A nanobody against methionyl-tRNA formyltransferase

The target was methionyl-tRNA formyltransferase from a Planctomycetota bacterium, an enzyme that formylates the methionine on initiator tRNA.

Target sequence: MYDPDPIRVFLIGSRTFGCAVRDLILRRGGFALVGVCAPEGDALATGTILPAVHTAAPSAAMLPPLTDLIVAAHNHRFIPPAMLAATRLGGLSYHPSLLPIHRGRDAVAWTIRDRDRIAGGTVYWLDERIDAGPIAAQDWCFVRPDDTPSSLWRRELFPLGLRLIDQALGDLLTGRSQRRPQDEALATWEPALTRPALAAGGAA

The binder was a nanobody, numbered here sequentially along its chain.

Starting sequence: QVQLQESGGGLVQAGGSLRLSCVASGRIFSSDWMVWFRQAPGKERKFVAAITNGRIAYAESVKGRFTISRDNAKNTVHLQMNSLKPEDTAVYYCHSRSSSSFREYWGKGTQVTVSS

Co-folded model of the target and the binder:
Amino acid sequence: MYDPDPIRVFLIGSRTFGCAVRDLILRRGGFALVGVCAPEGDALATGTILPAVHTAAPSAAMLPPLTDLIVAAHNHRFIPPAMLAATRLGGLSYHPSLLPIHRGRDAVAWTIRDRDRIAGGTVYWLDERIDAGPIAAQDWCFVRPDDTPSSLWRRELFPLGLRLIDQALGDLLTGRSQRRPQDEALATWEPALTRPALAAGGAA
Amino acid sequence: QVQLQESGGGLVQAGGSLRLSCVASGRIFSSDWMVWFRQAPGKERKFVAAITNGRIAYAESVKGRFTISRDNAKNTVHLQMNSLKPEDTAVYYCHSRSSSSFREYWGKGTQVTVSS
Repeated sequence: MYDPDPIRVFLIGSRTFGCAVRDLILRRGGFALVGVCAPEGDALATGTILPAVHTAAPSAAMLPPLTDLIVAAHNHRFIPPAMLAATRLGGLSYHPSLLPIHRGRDAVAWTIRDRDRIAGGTVYWLDERIDAGPIAAQDWCFVRPDDTPSSLWRRELFPLGLRLIDQALGDLLTGRSQRRPQDEALATWEPALTRPALAAGGAA
Repeated sequence: QVQLQESGGGLVQAGGSLRLSCVASGRIFSSDWMVWFRQAPGKERKFVAAITNGRIAYAESVKGRFTISRDNAKNTVHLQMNSLKPEDTAVYYCHSRSSSSFREYWGKGTQVTVSS
């Protein structure tokens, strides 16, 4: 009997959720965290002690050799297809909606705006499409009448995200990974509620 | 390739009305969102209103005062702005994004100024 080599994970993310996912990967058996990418000054970047800590836009050049898997956690930055292709397994991301419903950056805010009574979270496989890749793990939660985006996130969608990421990682180790295509007929996409200011006279 | 051109901005007294238009040159599918954003000086661009086939959404601050509409034959989206307030003063940007791809398009913006 021998212990197989751990699955080598590169984490792209930010903020408290990104840090919680880092900590999950660090303590879970069968995985090794080999690097992170997070925005300049973000707690994930400043709080992680590894040789590969990057703050530039994600790129394949950041990946340590033999990186098996990308995990995205609270990531709004583009992950190039070449970066995904440089891994053995591709990438997983958490999106705080019942995909294909509420694709886009502000899913939790749109859940509240639309007065949804049911919300949920989805771990899915990244591809070149936004929030459209196959589902690896998914579950739902109730929305309370007095929820804000912040209260729903903290109470339900944050802990759900950790549980679903843990489930998807465990499924990799046991050969039970799910890749359920999203039903495009059910898809919704909503615009972001804010975008960065434009420089004087500039369009982006 | 899609290009978006806004028009209809200007100076108006509080309580007045303006009608903005955004003409798209190029292919916009009815399933794609057409979106108005606005940017006050020194602030982020903020969502105002959006339309796609069968669905319309408004920012809470403009509900009941603004109406978005679409003329697919002319490839044009309109924003009727009534009961204007000084806080509506901003550059208004037309935006479109494919529901199935990564492509985004932005207009150059049109200034709306509401005087008290």

The site consisted mainly of the target's loop from A187 to L198, together with helical W110 and R113 and loop residues F78 and E128 to I130. All structures and binding outcomes described here were computed, not measured.

The first candidate changed W to M at position 33 in CDR1, R to K at 55 in CDR2 and F to Y at 102 in CDR3. W33 had lain against the target's W189 and P191, hydrogen bonding to the W189 backbone. R55 had formed salt bridges with target D114 and E190, and F102 had rested on target F78 and I130. The predictions suggested higher affinity, and all three mutations were kept. M33 lost the hydrogen bond but lay along W189, E190 and P191, K55 retained the bridge to E190, and Y102 kept the same neighbours. Flexible methionine may have followed the loop more closely, though this candidate alone could not assign credit.

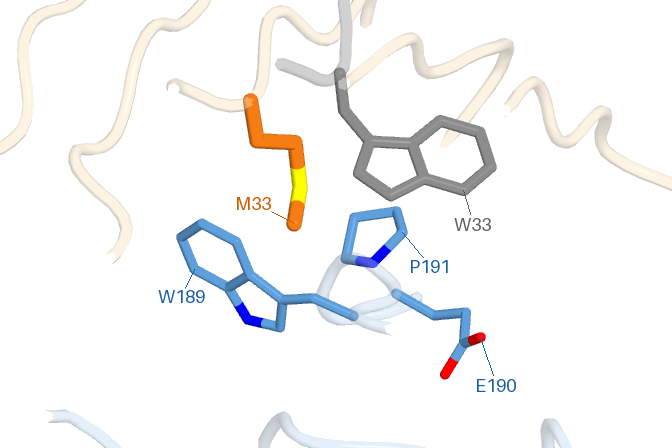
W to M at position 33 beside target W189, E190 and P191, with the old side chain gray, the new one orange and target residues blue. Here and below, any dashes link polar atoms that lie close in one sampled model; a bond that most other predictions lack is treated as absent in the text.

Next came S to M at position 101 in CDR3, where serine had only grazed the target's I130. This seemed to hurt predicted binding badly, and the mutation was dropped. No reliable binding arrangement emerged, and the serine's marginal contact did not explain why.

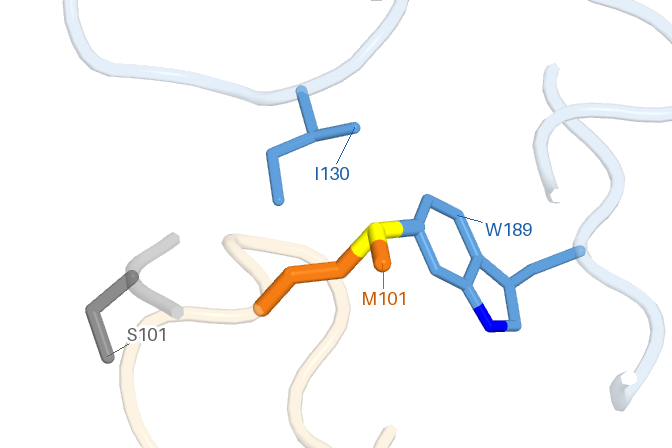
S to M at position 101, with target I130 and W189.

Changing M back to W at position 33 replaced the side chain lying along the target's W189, E190 and P191. The modelled complex appeared far less stable than that of the best design so far, with no dependable placement of the nanobody. Methionine stayed. Tryptophan had been accommodated at the start, so its rigid bulk may have become a liability alongside K55 and Y102.

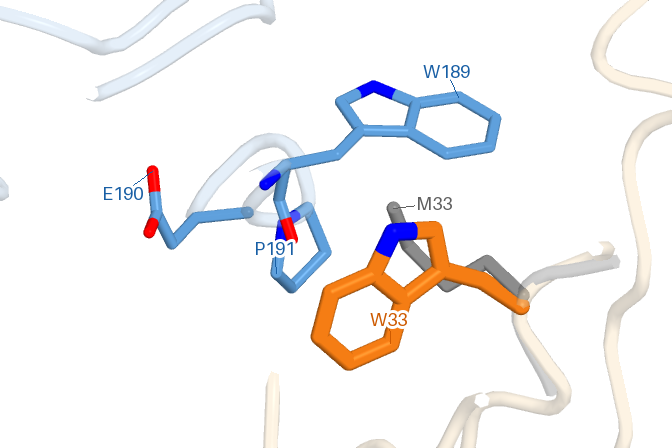
M to W at position 33, overlaid on the earlier pose with target W189, E190 and P191.

The mutation of R to V at position 97 in CDR3 altered a residue that touched the target's W189 and lay near its R195. The likely result was better binding, and valine was carried forward. It preserved the W189 contact, while the binder's framework E44 came to rest against target T194. Removing a positive charge near R195 probably relieved repulsion while leaving a nonpolar surface against the tryptophan.

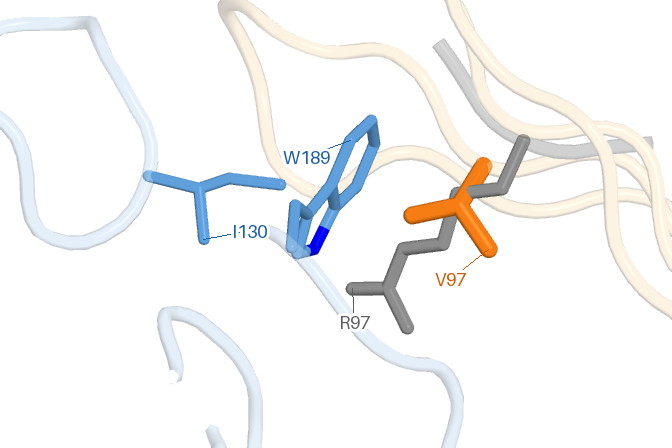
R to V at position 97, with target I130 and W189.

Another candidate changed T to D at position 52 in CDR2, where threonine also lay against the target's W189. Its predicted affinity was far lower than that of the best design so far, and it was set aside. The model found no convincing complex. A carboxylate is costly to shield from water beside an aromatic ring, and the target's nearby E190 may have repelled it too.

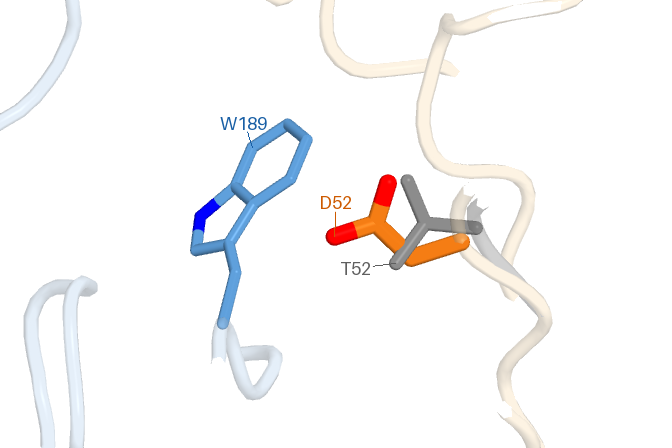
T to D at position 52, overlaid on the earlier pose with target W189.

S to G at position 99 in CDR3 removed a side chain touching the target's W189, from a residue whose backbone hydrogen bonded to that of target I130. The nanobody's computed grip was about the same, and serine was retained. Glycine kept the backbone bond but lost the W189 contact, suggesting that the side chain contributed little.

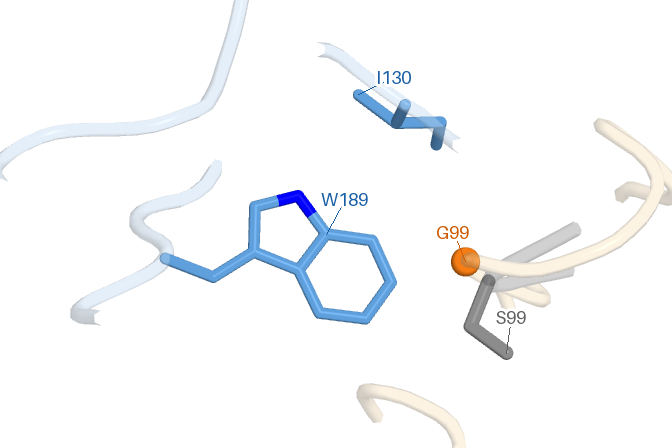
S to G at position 99, with target I130 and W189.

Y to D at position 102 replaced the ring resting on the target's F78 and I130. This appeared to leave predicted affinity roughly where it was, so tyrosine remained. Aspartate touched F78 but no longer I130. Tolerance of so different a side chain implied that this patch supplied little of the binding.

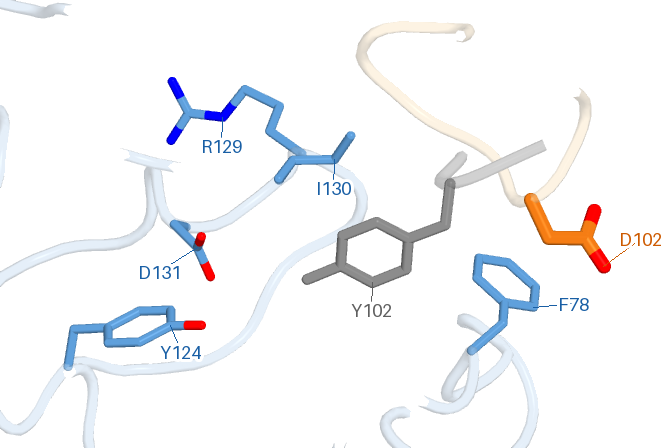
Y to D at position 102, with target residues including F78, R129 and I130.

One candidate combined K to N at position 55, Y to H at 58 in CDR2 and Y to F at 102. By then K55 was hydrogen bonding to the backbone of target A187, Y58 had a backbone hydrogen bond with target R113, and Y102 lay on F78 and I130. The combination was predicted to harm binding severely and was discarded. It gave no trustworthy complex. The tolerance of position 102 cast suspicion on the CDR2 mutations, but neither was tested alone.

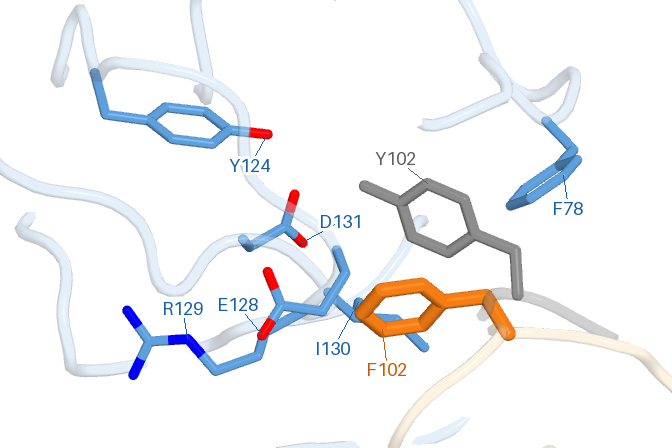
Y to F at position 102, overlaid on the earlier pose with target residues including F78 and I130.

The following candidate changed A to I at position 57 in CDR2, Y to R at 58 and S to R at 101. A57 had touched the target's W110, Y58 had made its backbone bond to R113, and S101 now brushed target F78 and E128. The modelled complex appeared far more stable, and this became the best design so far. I57 reached both W110 and E190, whereas R58 held no lasting contact and R101 remained marginal. Fuller packing by isoleucine was a plausible cause, although the arginines may have contributed. Since arginine was accepted at 101, size alone could not explain the earlier result with methionine.

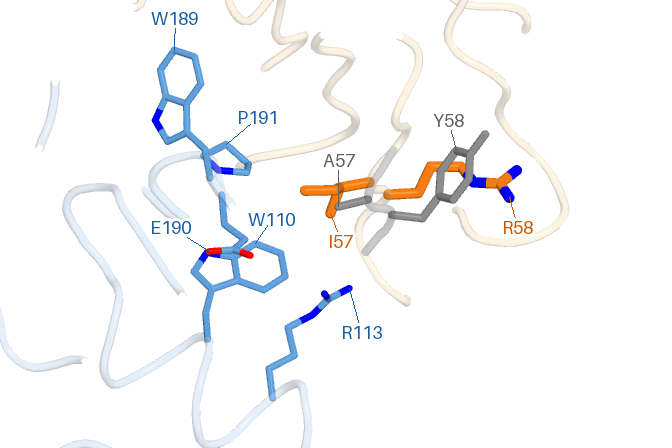
A to I at position 57 and Y to R at 58, with target residues including W110, R113 and E190.

I to A at position 57 was then combined with V to A at 97 and S to T at 100 in CDR3. I57 had lain against the target's W110 and E190, V97 against W189, and S100 lightly against E128 and R129. The prediction was much worse binding, and none was kept. A57 lost E190, A97 still touched W189, and T100 skimmed E128 to I130. The binder's F37 also lost its contact with target A192, and its E44 a hydrogen bond to T194. Shrinking two nonpolar side chains probably loosened the fit, but the individual effects were not separated.

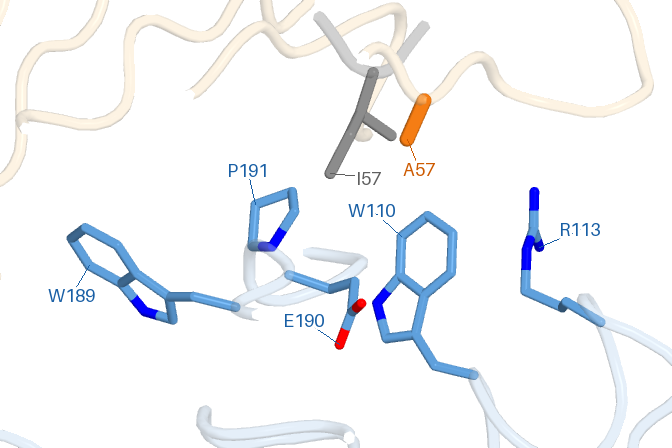
I to A at position 57, with target residues including W110 and E190.

M to F at position 33 put a ring in place of the chain spanning the target's W189, E190 and P191. Computed affinity was lower than that of the best design so far, so methionine was retained. Phenylalanine reached only W189, which gained contacts with the binder's V35 and T52 but lost that with S99. As with tryptophan, a rigid ring seemed less able to follow this stretch of loop.

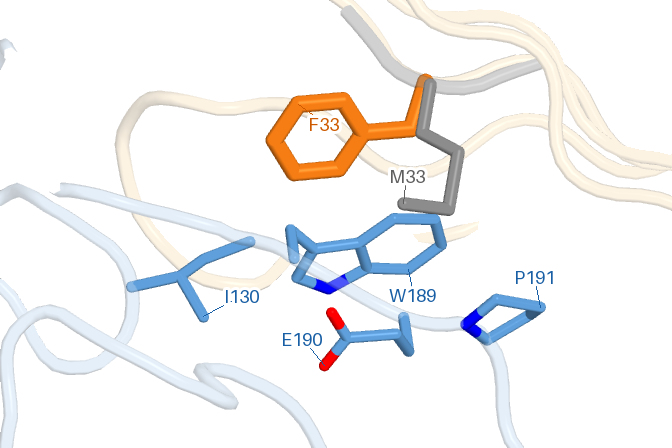
M to F at position 33, with target I130, W189, E190 and P191.

Y to W at position 102 enlarged a side chain that now touched only the target's I130. The modelled grip was essentially unchanged, and tyrosine stayed. Tryptophan reached F78 as well, but extra contact at this apparently permissive position brought no evident benefit.

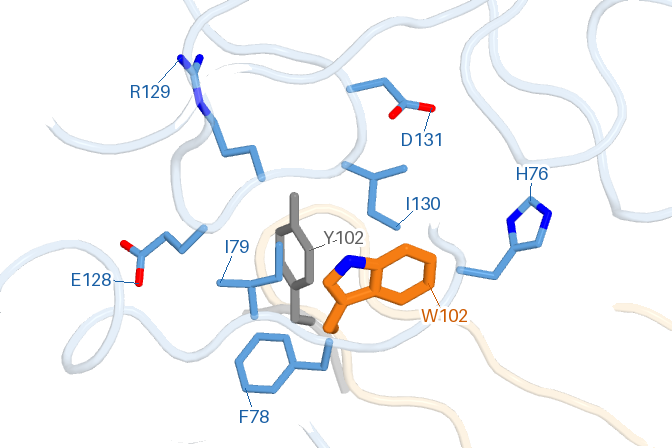
Y to W at position 102, with target residues including F78 and I130.

V to G at position 35 removed a CDR1 side chain resting on the target's P191. This left predicted affinity far lower, and the mutation was rejected. The nanobody could not be placed with confidence. Glycine probably left a cavity against the proline ring and may also have weakened the binder's own strand.

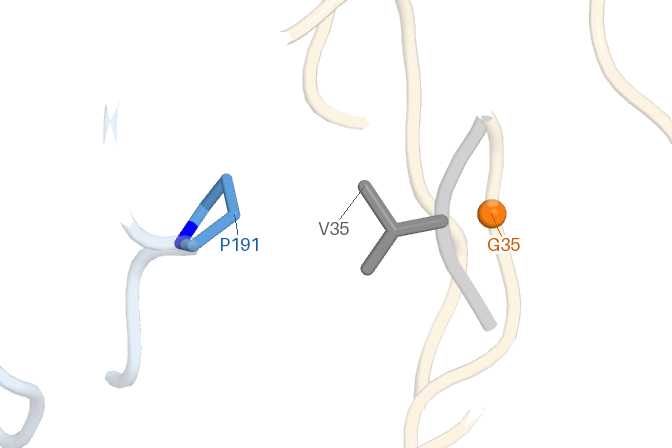
V to G at position 35, overlaid on the earlier pose with target P191.

A further candidate changed S to I at position 31 in CDR1, M to I at 33 and E to P at 104 in CDR3. S31 had grazed the target's W189, M33 had covered W189 to P191, and E104 had formed a salt bridge with target R195. Together these seemed very damaging to predicted binding, and they were dropped. No credible complex was obtained. Loss of the salt bridge, a backbone constrained by proline or crowding by branched side chains could each have been responsible.

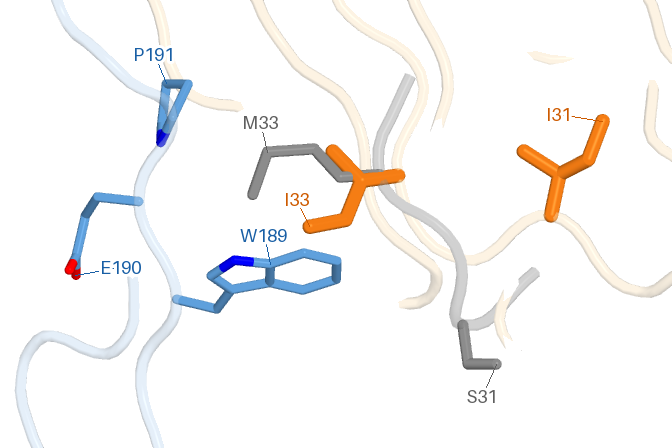
M to I at position 33 and S to I at 31, overlaid on the earlier pose with target W189, E190 and P191.

I to P at position 57 replaced the side chain lying against the target's W110 and E190. The computed complex appeared less stable, and isoleucine was kept. Proline made no sustained contact. The binder's R58 instead touched W110 and E190 and formed a salt bridge with target D114, while E44 lost its bond to T194 and Y102 left I130. The new contacts apparently did not compensate for the lost packing, and proline may also have distorted the backbone.

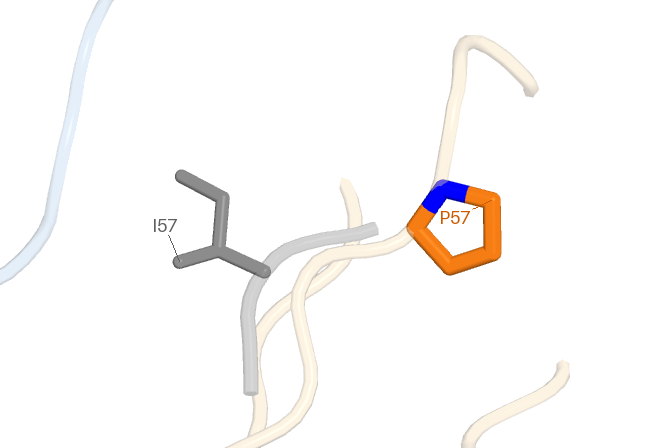
I to P at position 57, with the earlier binder overlaid on the new pose and no target residue near enough to be drawn.

The best design overall was predicted to bind far better than the starting nanobody, with a confidently modelled interface. It carried M33, K55, I57, R58, V97, R101 and Y102.

Final sequence: QVQLQESGGGLVQAGGSLRLSCVASGRIFSSDMMVWFRQAPGKERKFVAAITNGKIIRAESVKGRFTISRDNAKNTVHLQMNSLKPEDTAVYYCHSVSSSRYREYWGKGTQVTVSS

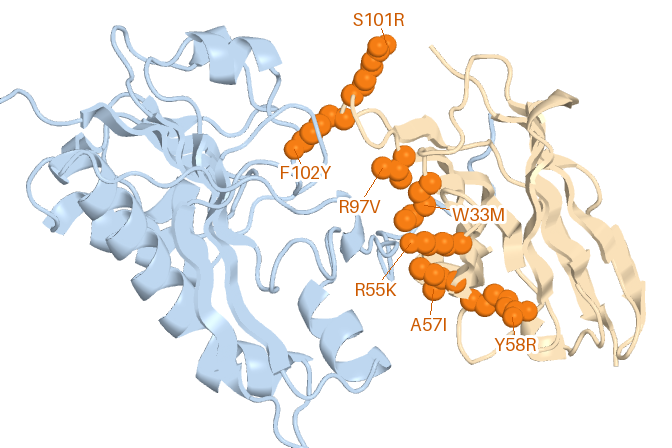
The final complex, with the target pale blue, the binder pale orange and side chains differing from the start shown as orange spheres.

The predictions favored close, largely nonpolar packing around the target's W189 to P191 and W110. In the binder, this meant flexible methionine at 33, valine at 35 against P191, uncharged valine at 97 against W189 and probably isoleucine at 57 against W110 and E190. Framework residues F37, Q39, E44, R45, F47, Y93 and W106 held the stretch from P191 to L198 through packing and hydrogen bonds, and E104 paired with R195, though none was varied alone. Positions 99 and 102 tolerated the substitutions tried. The predictions disfavored aromatic rings at 33, glycine at 35, aspartate at 52, proline at 57, methionine at 101 and a positive charge at 97 near the target's R195.